Researcher: How does a small protein grip a surface made largely of serine-rich loops and acidic helices, whose polar groups are already well served by water? That is the problem at this site on an SGNH hydrolase-type esterase domain-containing protein from Tetragenococcus koreensis.

The target: MVHNFGVSNYAAQSSSDFPYETTEEYQKSLDFNPEIVIIMLGTNDTKATNWDGSEQFKEEYIELLETYQNLSSVSRIILASPPPAFIDNEVTISGSIDPGVMVNVRDTVEEVANEFDLEFVDVYEKMTGHSEYFPDGIHPDEEGSAELADIFYQQIVDEAD

The starting 88-residue minibinder: GVRTLEKRRLARPGRPDLTEVQEVYILEDDDGRRYSAHRAYRVSNDDPDDVRILKEKAFDENDEQRAVEFIDLDDDGDTEFHIAPLPR

Folding the sequences together gives this model.
């Protein structure tokens, strides 16, 4: 059984303006007793109001990760970098997602995956050059969502890691 | 002055000894300039002097970030603050 507990506009950091851990969907994801968990967060952490460097992001990302590791049902956790932001980055404002900082999110998520010996999917790289899937530059349309689902399905069935 | 627009308390899973607090403010200095500000910190429930600051940010009317320090002075009833340019 597969269920998507994603919520648009929420961030991984507990210190962010809209922490994912405050959502009803977060609680439902824990109560679901999942065997396989896929985490793709970090886009909204890049906003100037939220971003205080990779070290703070890493610490708070790990805290969220650990809530899933503590579930007795979980046997696999897959960490994914978020897609690139396909928006103009000439002006950084406090409430705007930062395309340049997204690389720091990607690198940090990969680092966490390596340190915790977890599977990593580089959605950032796989979606690079595919702005057609993101009409507003941030949120995938139906085709983009289907591509993400296929990426994660292939990771699950490959089990090479 | 300081006007609090939002205050939120978060429990930390597995850490019943901690409370995380987030606050959103409007700040106004003596010259009438306004800033929006966000403060996030963790407080030990067992030791009120054990506070860890996670975030203290302020943005001016042009949405430019400023360094901010909050000072919780005595019983005048208001949180005090200092605004400075960000260090390079």
């Amino acid at each position: 059984m597969v269920h998507n507990f994603g919520v648009s506009n929420y961030a991984a950091q507990s210190s962010s303006d809209f922490p994912y851990e405050t959502t009803e969907e977060y609680q439902k994801s824990l109560d679901f007793n999942p065997e396989i968990v896929i985490i793709m967060l970090g886009t909204n952490d890049t906003k100037a109001t939220n971003w205080d460097g990779s070290e703070q992001f890493k610490e708070e990302y790990i805290e969220l990760l650990e809530t899933y590791q503590n579930l007795s049902s979980v046997s696999r956790i897959i960490l994914a970098s978020p897609p690139p932001a396909f928006i103009d980055n000439e002006v950084t404002i406090s409430g705007s997602i930062d395309p340049g900082v997204m690389v720091n999110v990607r690198d940090t998520v990969e680092e966490v995956a390596n340190e915790f010996d977890l599977e990593f999917v580089d959605v950032y790289e796989k979606m690079t050059g595919h702005s057609e899937y993101f009409p507003d530059g941030i949120h995938p349309d139906e085709e983009g969502s289907a591509e993400l689902a296929d990426i994660f399905y292939q990771q699950i069935v490959d089990e090479a890691d | 002055g300081v006007r609090t627009l939002e205050k939120r308390r978060l429990a930390r899973p597995g850490r019943p000894d901690l409370t995380e607090v987030q606050e959103v403010y409007i700040l106004e200095d003596d010259d009438g300039r306004r800033y929006s500000a966000h403060r996030a910190y963790r407080v030990s429930n067992d030791d009120p002097d054990d506070v860890r600051i996670l975030k203290e940010k302020a943005f001016d009317e042009n949405d430019e970030q400023r360094a901010v320090e909050f000072i919780d002075l005595d019983d005048d009833g208001d949180t005090e603050f200092h605004i400075a340019p960000l260090p390079r």

Modeller: The binder meets it mainly with side chains from its strands. All structures and binding effects here are computed predictions, with no measurements behind them.

Researcher: With that as the working design, would I regret ordering the binder swap L54->M?

Modeller: Not really; predicted binding is about unchanged. Methionine keeps this strand's backbone hydrogen bond to target Q56 and rests against E60 instead of S15, apparently an even trade. Leucine stays.

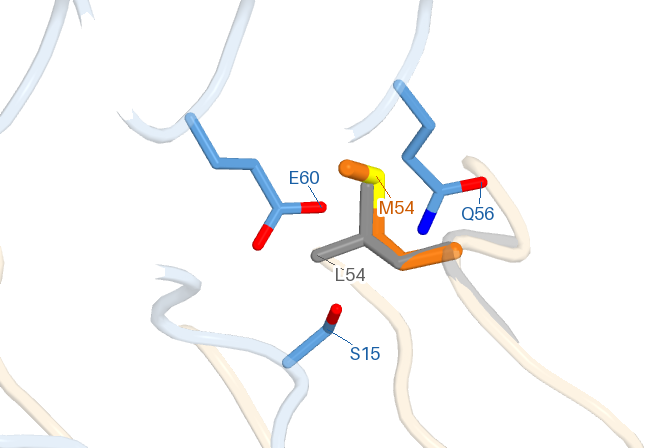
L54->M beside target S15, Q56 and E60, with the old side chain gray, the new one orange and target residues blue. Only one of the repeated predictions is pictured each time, with dashes for its possible hydrogen bonds; a bond that most other predictions lack is treated as absent in the text.

Researcher: Does Q22->N/R42->Y impair binding?

Modeller: Yes, severely, in the prediction. Binder Q22 hydrogen-bonds to the backbone of target S14 and S16, while binder R42 bonds to S14 and forms a salt bridge with target E63. The mutant cannot be placed reliably, and this pair alone doesn't show which swap is responsible.

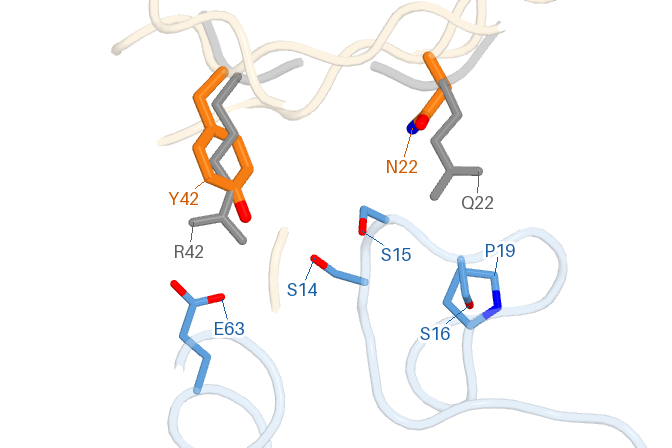
Q22->N/R42->Y laid onto the earlier pose, near target S14, S16 and E63.

Researcher: Evaluate L10->N/R42->G: better binder, worse or equivalent?

Modeller: A far worse predicted binder. Binder L10 normally leans on target T22. Asparagine makes that position polar, and glycine removes the side chain reaching target S14 and E63. Either loss could explain why no dependable complex emerges.

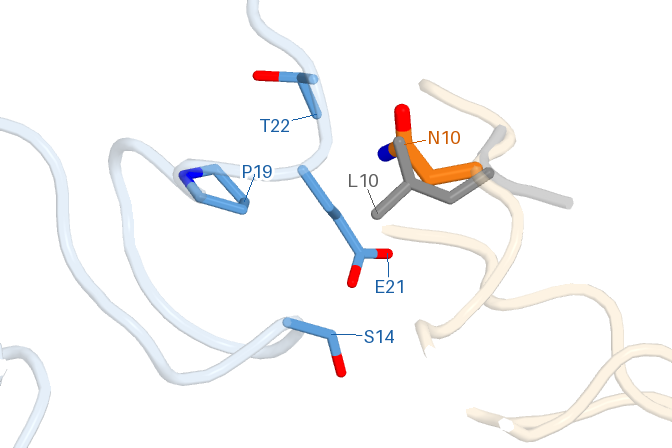
L10->N overlaid on the earlier pose, near target P19, E21 and T22.

Researcher: Would I regret ordering R12->K/P13->E?

Modeller: Probably; modelled binding gets much worse. Binder R12 pairs with target E21 and E63, and binder P13 touches target T67. The new arrangement is uncertain, but lysine may span two acids less well than arginine's broad tip, and glutamate adds negative charge near an acidic helix.

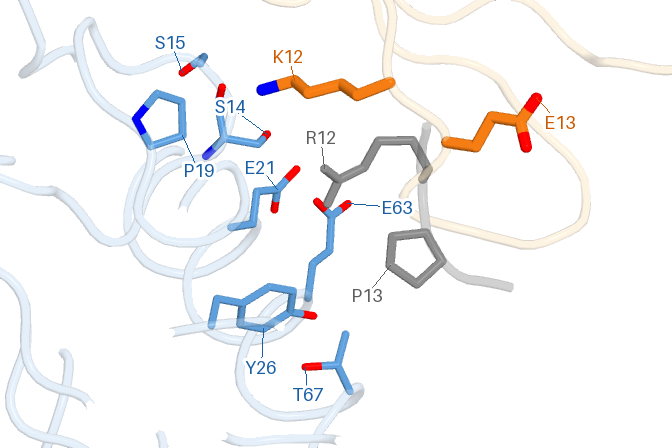
R12->K/P13->E on the earlier pose, with target E21, E63 and T67.

Researcher: Does K57->R impair binding?

Modeller: Yes, predicted binding falls sharply. Binder K57 hydrogen-bonds to the backbone of target A48 and W51, lies against T49 and pairs with D52. Arginine keeps the charge yet yields no convincing fit, suggesting that this loop suits lysine's compact ammonium group.

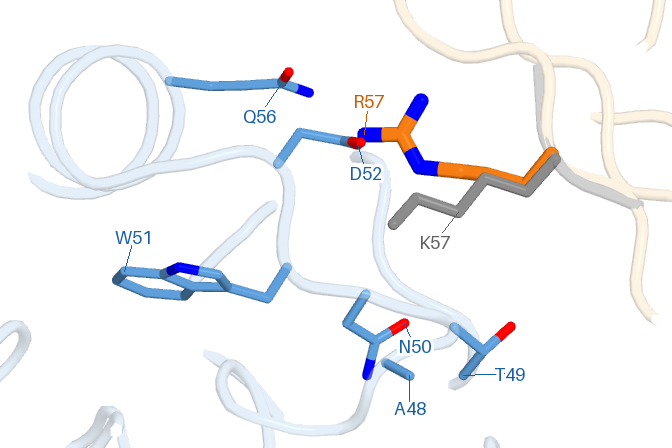
K57->R superimposed on the earlier pose, among target A48, T49, W51 and D52.

Researcher: Is A40->R/F59->L better, worse or equivalent?

Modeller: Equivalent, as computed, so it isn't kept. Arginine adds hydrogen bonds to target S15, T49 and N50, where alanine only touches S15. Leucine keeps phenylalanine's contact with target A48 but loses T49 and S94. The binder also shifts and its R12 loses both salt bridges, so gains and losses may cancel.

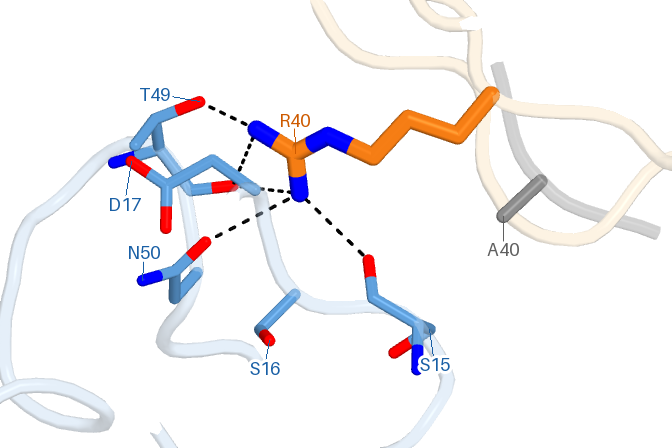
A40->R with target S15, D17, T49 and N50.

Researcher: Would I regret A40->H?

Modeller: Not really; expected binding is about the same. Histidine adds a hydrogen bond to the backbone of target S15, but the binder moves, breaking its R12 bridge to target E63 and its E20 bond to target S14. A local gain can cost contacts elsewhere. Alanine stays.

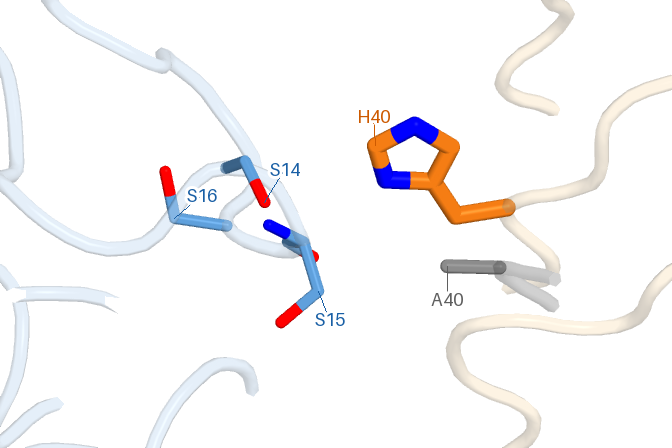
A40->H beside target S14, S15 and S16.

Researcher: Does E20->I impair binding?

Modeller: Yes, binding is predicted to weaken. Binder E20, on the second strand, touches and hydrogen-bonds to target S14. Isoleucine's side chain cannot make that bond, a plausible cause, though the mutant's placement is uncertain.

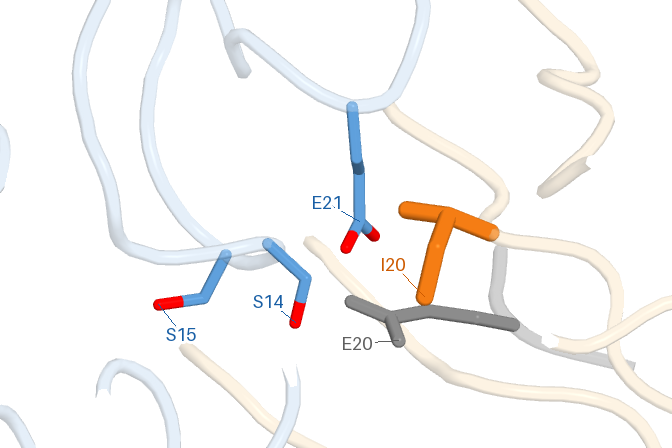
E20->I near target S14, S15 and E21.

Researcher: Evaluate R8->L/H38->K.

Modeller: A much worse binder, by prediction. Binder R8 only grazes target D17 and P19, and binder H38 only brushes target S15 to D17 and T49. Such faint contacts don't explain why the mutant has no reliable pose.

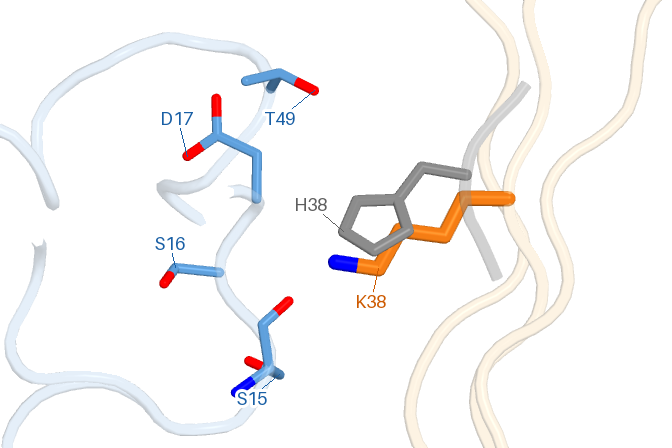
H38->K laid onto the earlier pose, near target S15, S16, D17 and T49.

Researcher: Is Q22->L/D63->G an order I'd regret?

Modeller: Probably; computed binding drops steeply. Leucine lacks the amide that bonds to the target backbone at S14 and S16, and glycine removes the binder loop's carboxylate beside target S94. With no trustworthy structure, I can't separate their effects.

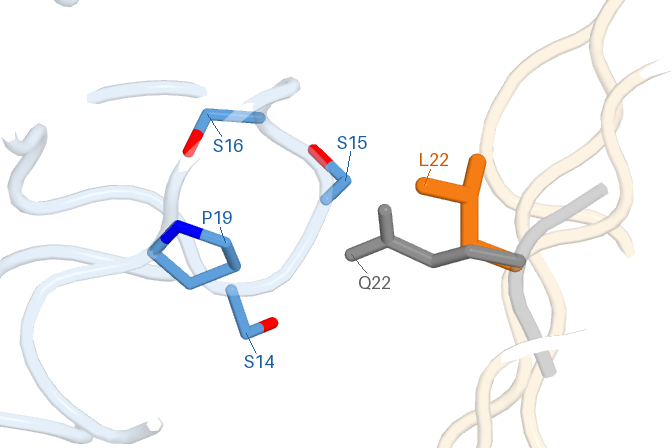
Q22->L on the earlier pose, beside target S14, S15 and S16.

Researcher: Does K57->R/D63->G impair binding?

Modeller: Yes, the predicted loss is large. The swaps alter the binder's links to the target's A48 to D52 loop and to S94, and no clear pose results. K57->R is already damaging alone, so this says little about glycine.

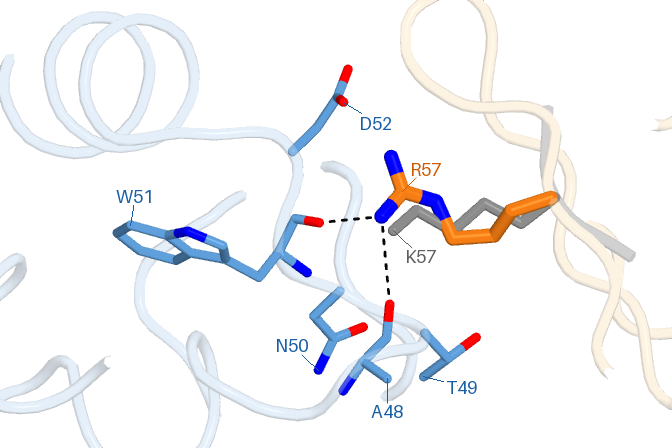
K57->R with target A48, T49, W51 and D52.

Researcher: Evaluate Q22->N alone: better, worse or equivalent?

Modeller: A far better predicted binder, and the new working design. Asparagine, one methylene shorter, keeps the backbone bonds to target S14 and S16 while giving up packing on S15. Binder H38 now engages target S15 and D17, and binder K55 bonds to target Q13. The shorter amide may let its neighbours settle closer. This also implicates R42->Y in the earlier pair's decline.

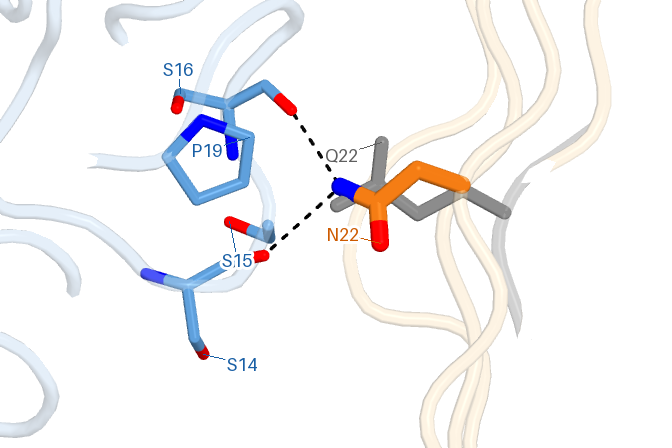
Q22->N beside target S14, S15, S16 and P19.

Researcher: Would I regret adding A84->S?

Modeller: Probably; predicted binding gets worse. Neither residue at this sixth-strand position touches the target steadily, and binder D63 even gains packing against target S94. The contacts don't account for the result.

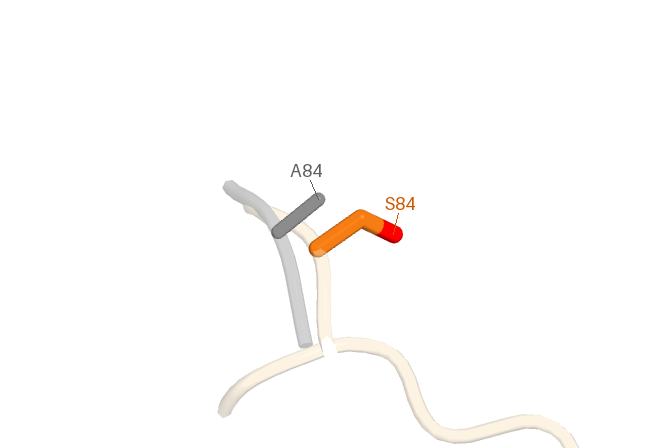
A84->S, with no target residue close enough to draw.

Researcher: Does V2->L/R15->N impair binding?

Modeller: Yes, heavily, as modelled. Binder V2 has no lasting target contact, while R15, in a binder loop, bonds to the backbone of target E63. Asparagine may be too short to reach, but the pose is unresolved and either swap could contribute.

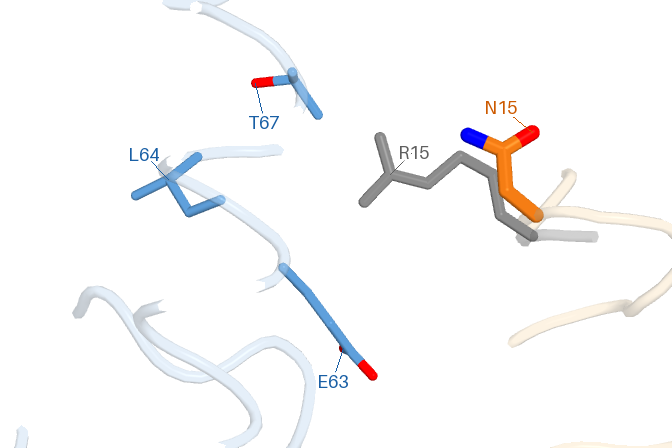
R15->N near target E63, L64 and T67.

Researcher: Is E20->Q/L54->M better, worse or equivalent?

Modeller: Better, by prediction, and both swaps join the working design. Binder E20 bonds to target S14 but sits near the like-charged target E21; glutamine is neutral and only skims S14 and S15. Methionine rests on target S15 and E60, losing the backbone bond to Q56. Binder S36 gains a bond to target I93, and binder R52 to Q56.

Relieved repulsion may help, although isoleucine's earlier result suggests the position must stay polar. L54->M alone is neutral in the starting design, but neither swap is isolated in this one.

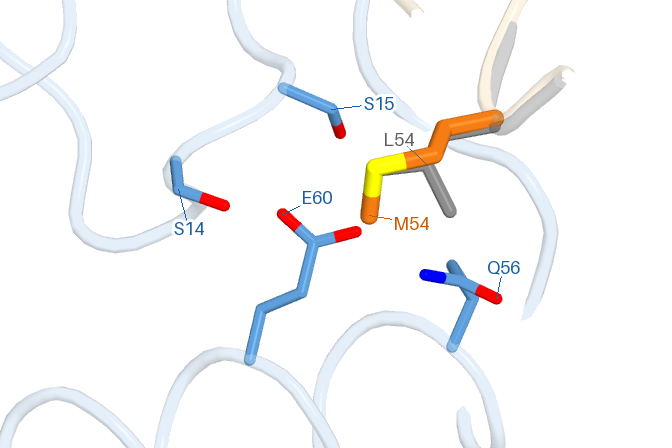
L54->M with target S14, S15, Q56 and E60.

Researcher: Would I regret ordering R12->I?

Modeller: Probably; expected binding is far worse. Binder R12 bonds to the backbone of target S14, lies along E21 and T22, and forms a salt bridge with E21. Isoleucine hardly reaches T22. The binder shifts, and despite some new contacts, its N22 loses target S14 and its S36 loses the bond to I93. Arginine's reach and charge appear to hold the alignment.

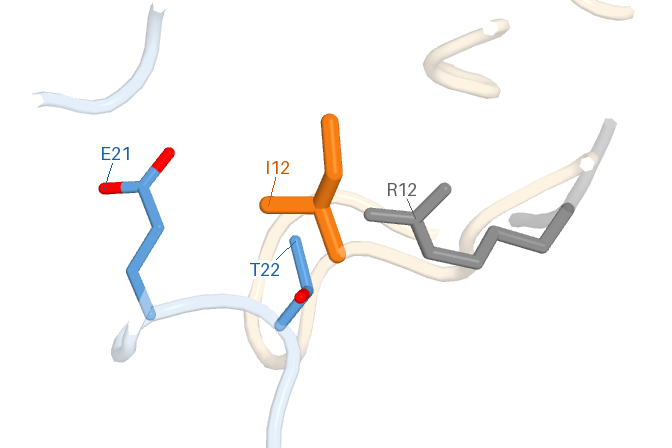
R12->I near target E21 and T22, with the old binder laid onto the new pose.

Researcher: Does A40->Q/R42->E impair binding?

Modeller: Yes, predicted binding suffers greatly. Glutamate replaces the arginine paired with target E63, probably turning attraction into repulsion, while glutamine adds bulk against target S15. Position 40 tolerates larger residues in earlier mutants, so I suspect the charge reversal, though it isn't isolated and the geometry is uncertain.

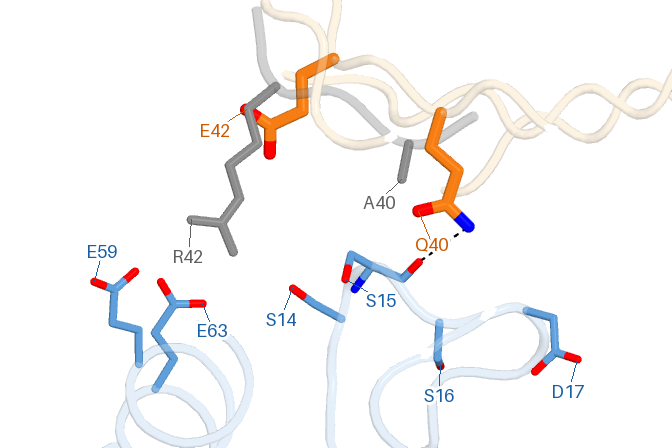
A40->Q/R42->E near target S14, S15, E59 and E63.

Researcher: Evaluate K57->E.

Modeller: A far worse binder in the computation, with no settled pose. A carboxylate cannot donate lysine's hydrogen bonds to the backbone of target A48 and W51, and should repel D52. Taken with arginine's result, this suggests both charge and shape matter.

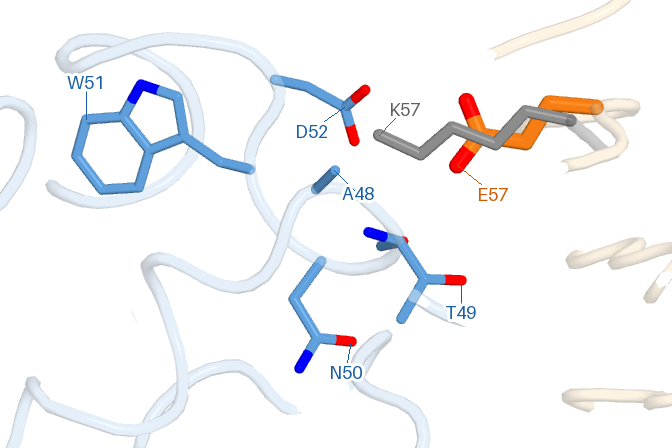
K57->E overlaid on the earlier pose, among target A48, W51 and D52.

Researcher: Which design comes out best overall?

Modeller: The one carrying E20->Q/Q22->N/L54->M. It is predicted to bind far better than the start, with a confidently modelled interface.

Its sequence: GVRTLEKRRLARPGRPDLTQVNEVYILEDDDGRRYSAHRAYRVSNDDPDDVRIMKEKAFDENDEQRAVEFIDLDDDGDTEFHIAPLPR

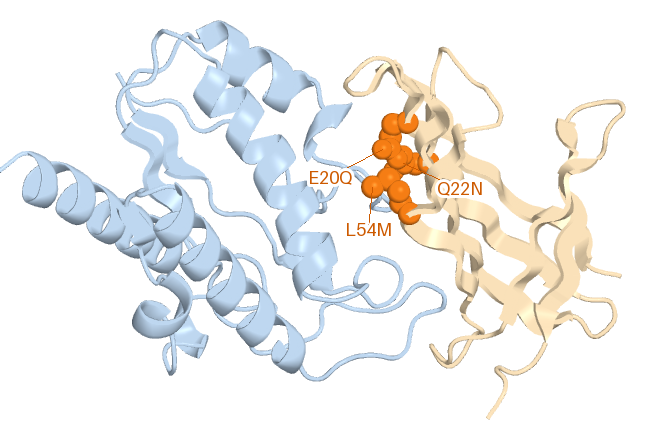
The final complex, with the target pale blue, the binder pale orange and the side chains that differ from the start as orange spheres.

Researcher: So what does this target want from a binder?

Modeller: The predictions favor hydrogen-bonding side chains sized to fit its loop backbones: the binder's short N22 amide at target S14 and S16, its H38 at S15 and T49, and its K57 at A48 and W51. They also favor positive partners for the acids, with binder R12 at target E21, R42 at E63, R52 at E59, and K55 and K57 at D52. Binder M54 and F59 supply nonpolar packing, and neutral, polar Q20 is favored in combination with M54.

They argue against changing binder K57 to arginine or glutamate, putting isoleucine at 12 or 20, and, on evidence from paired swaps, replacing R42. Larger side chains at binder position 40 bring no net predicted gain, so judge any new bond by whether the existing salt bridges and loop contacts survive it.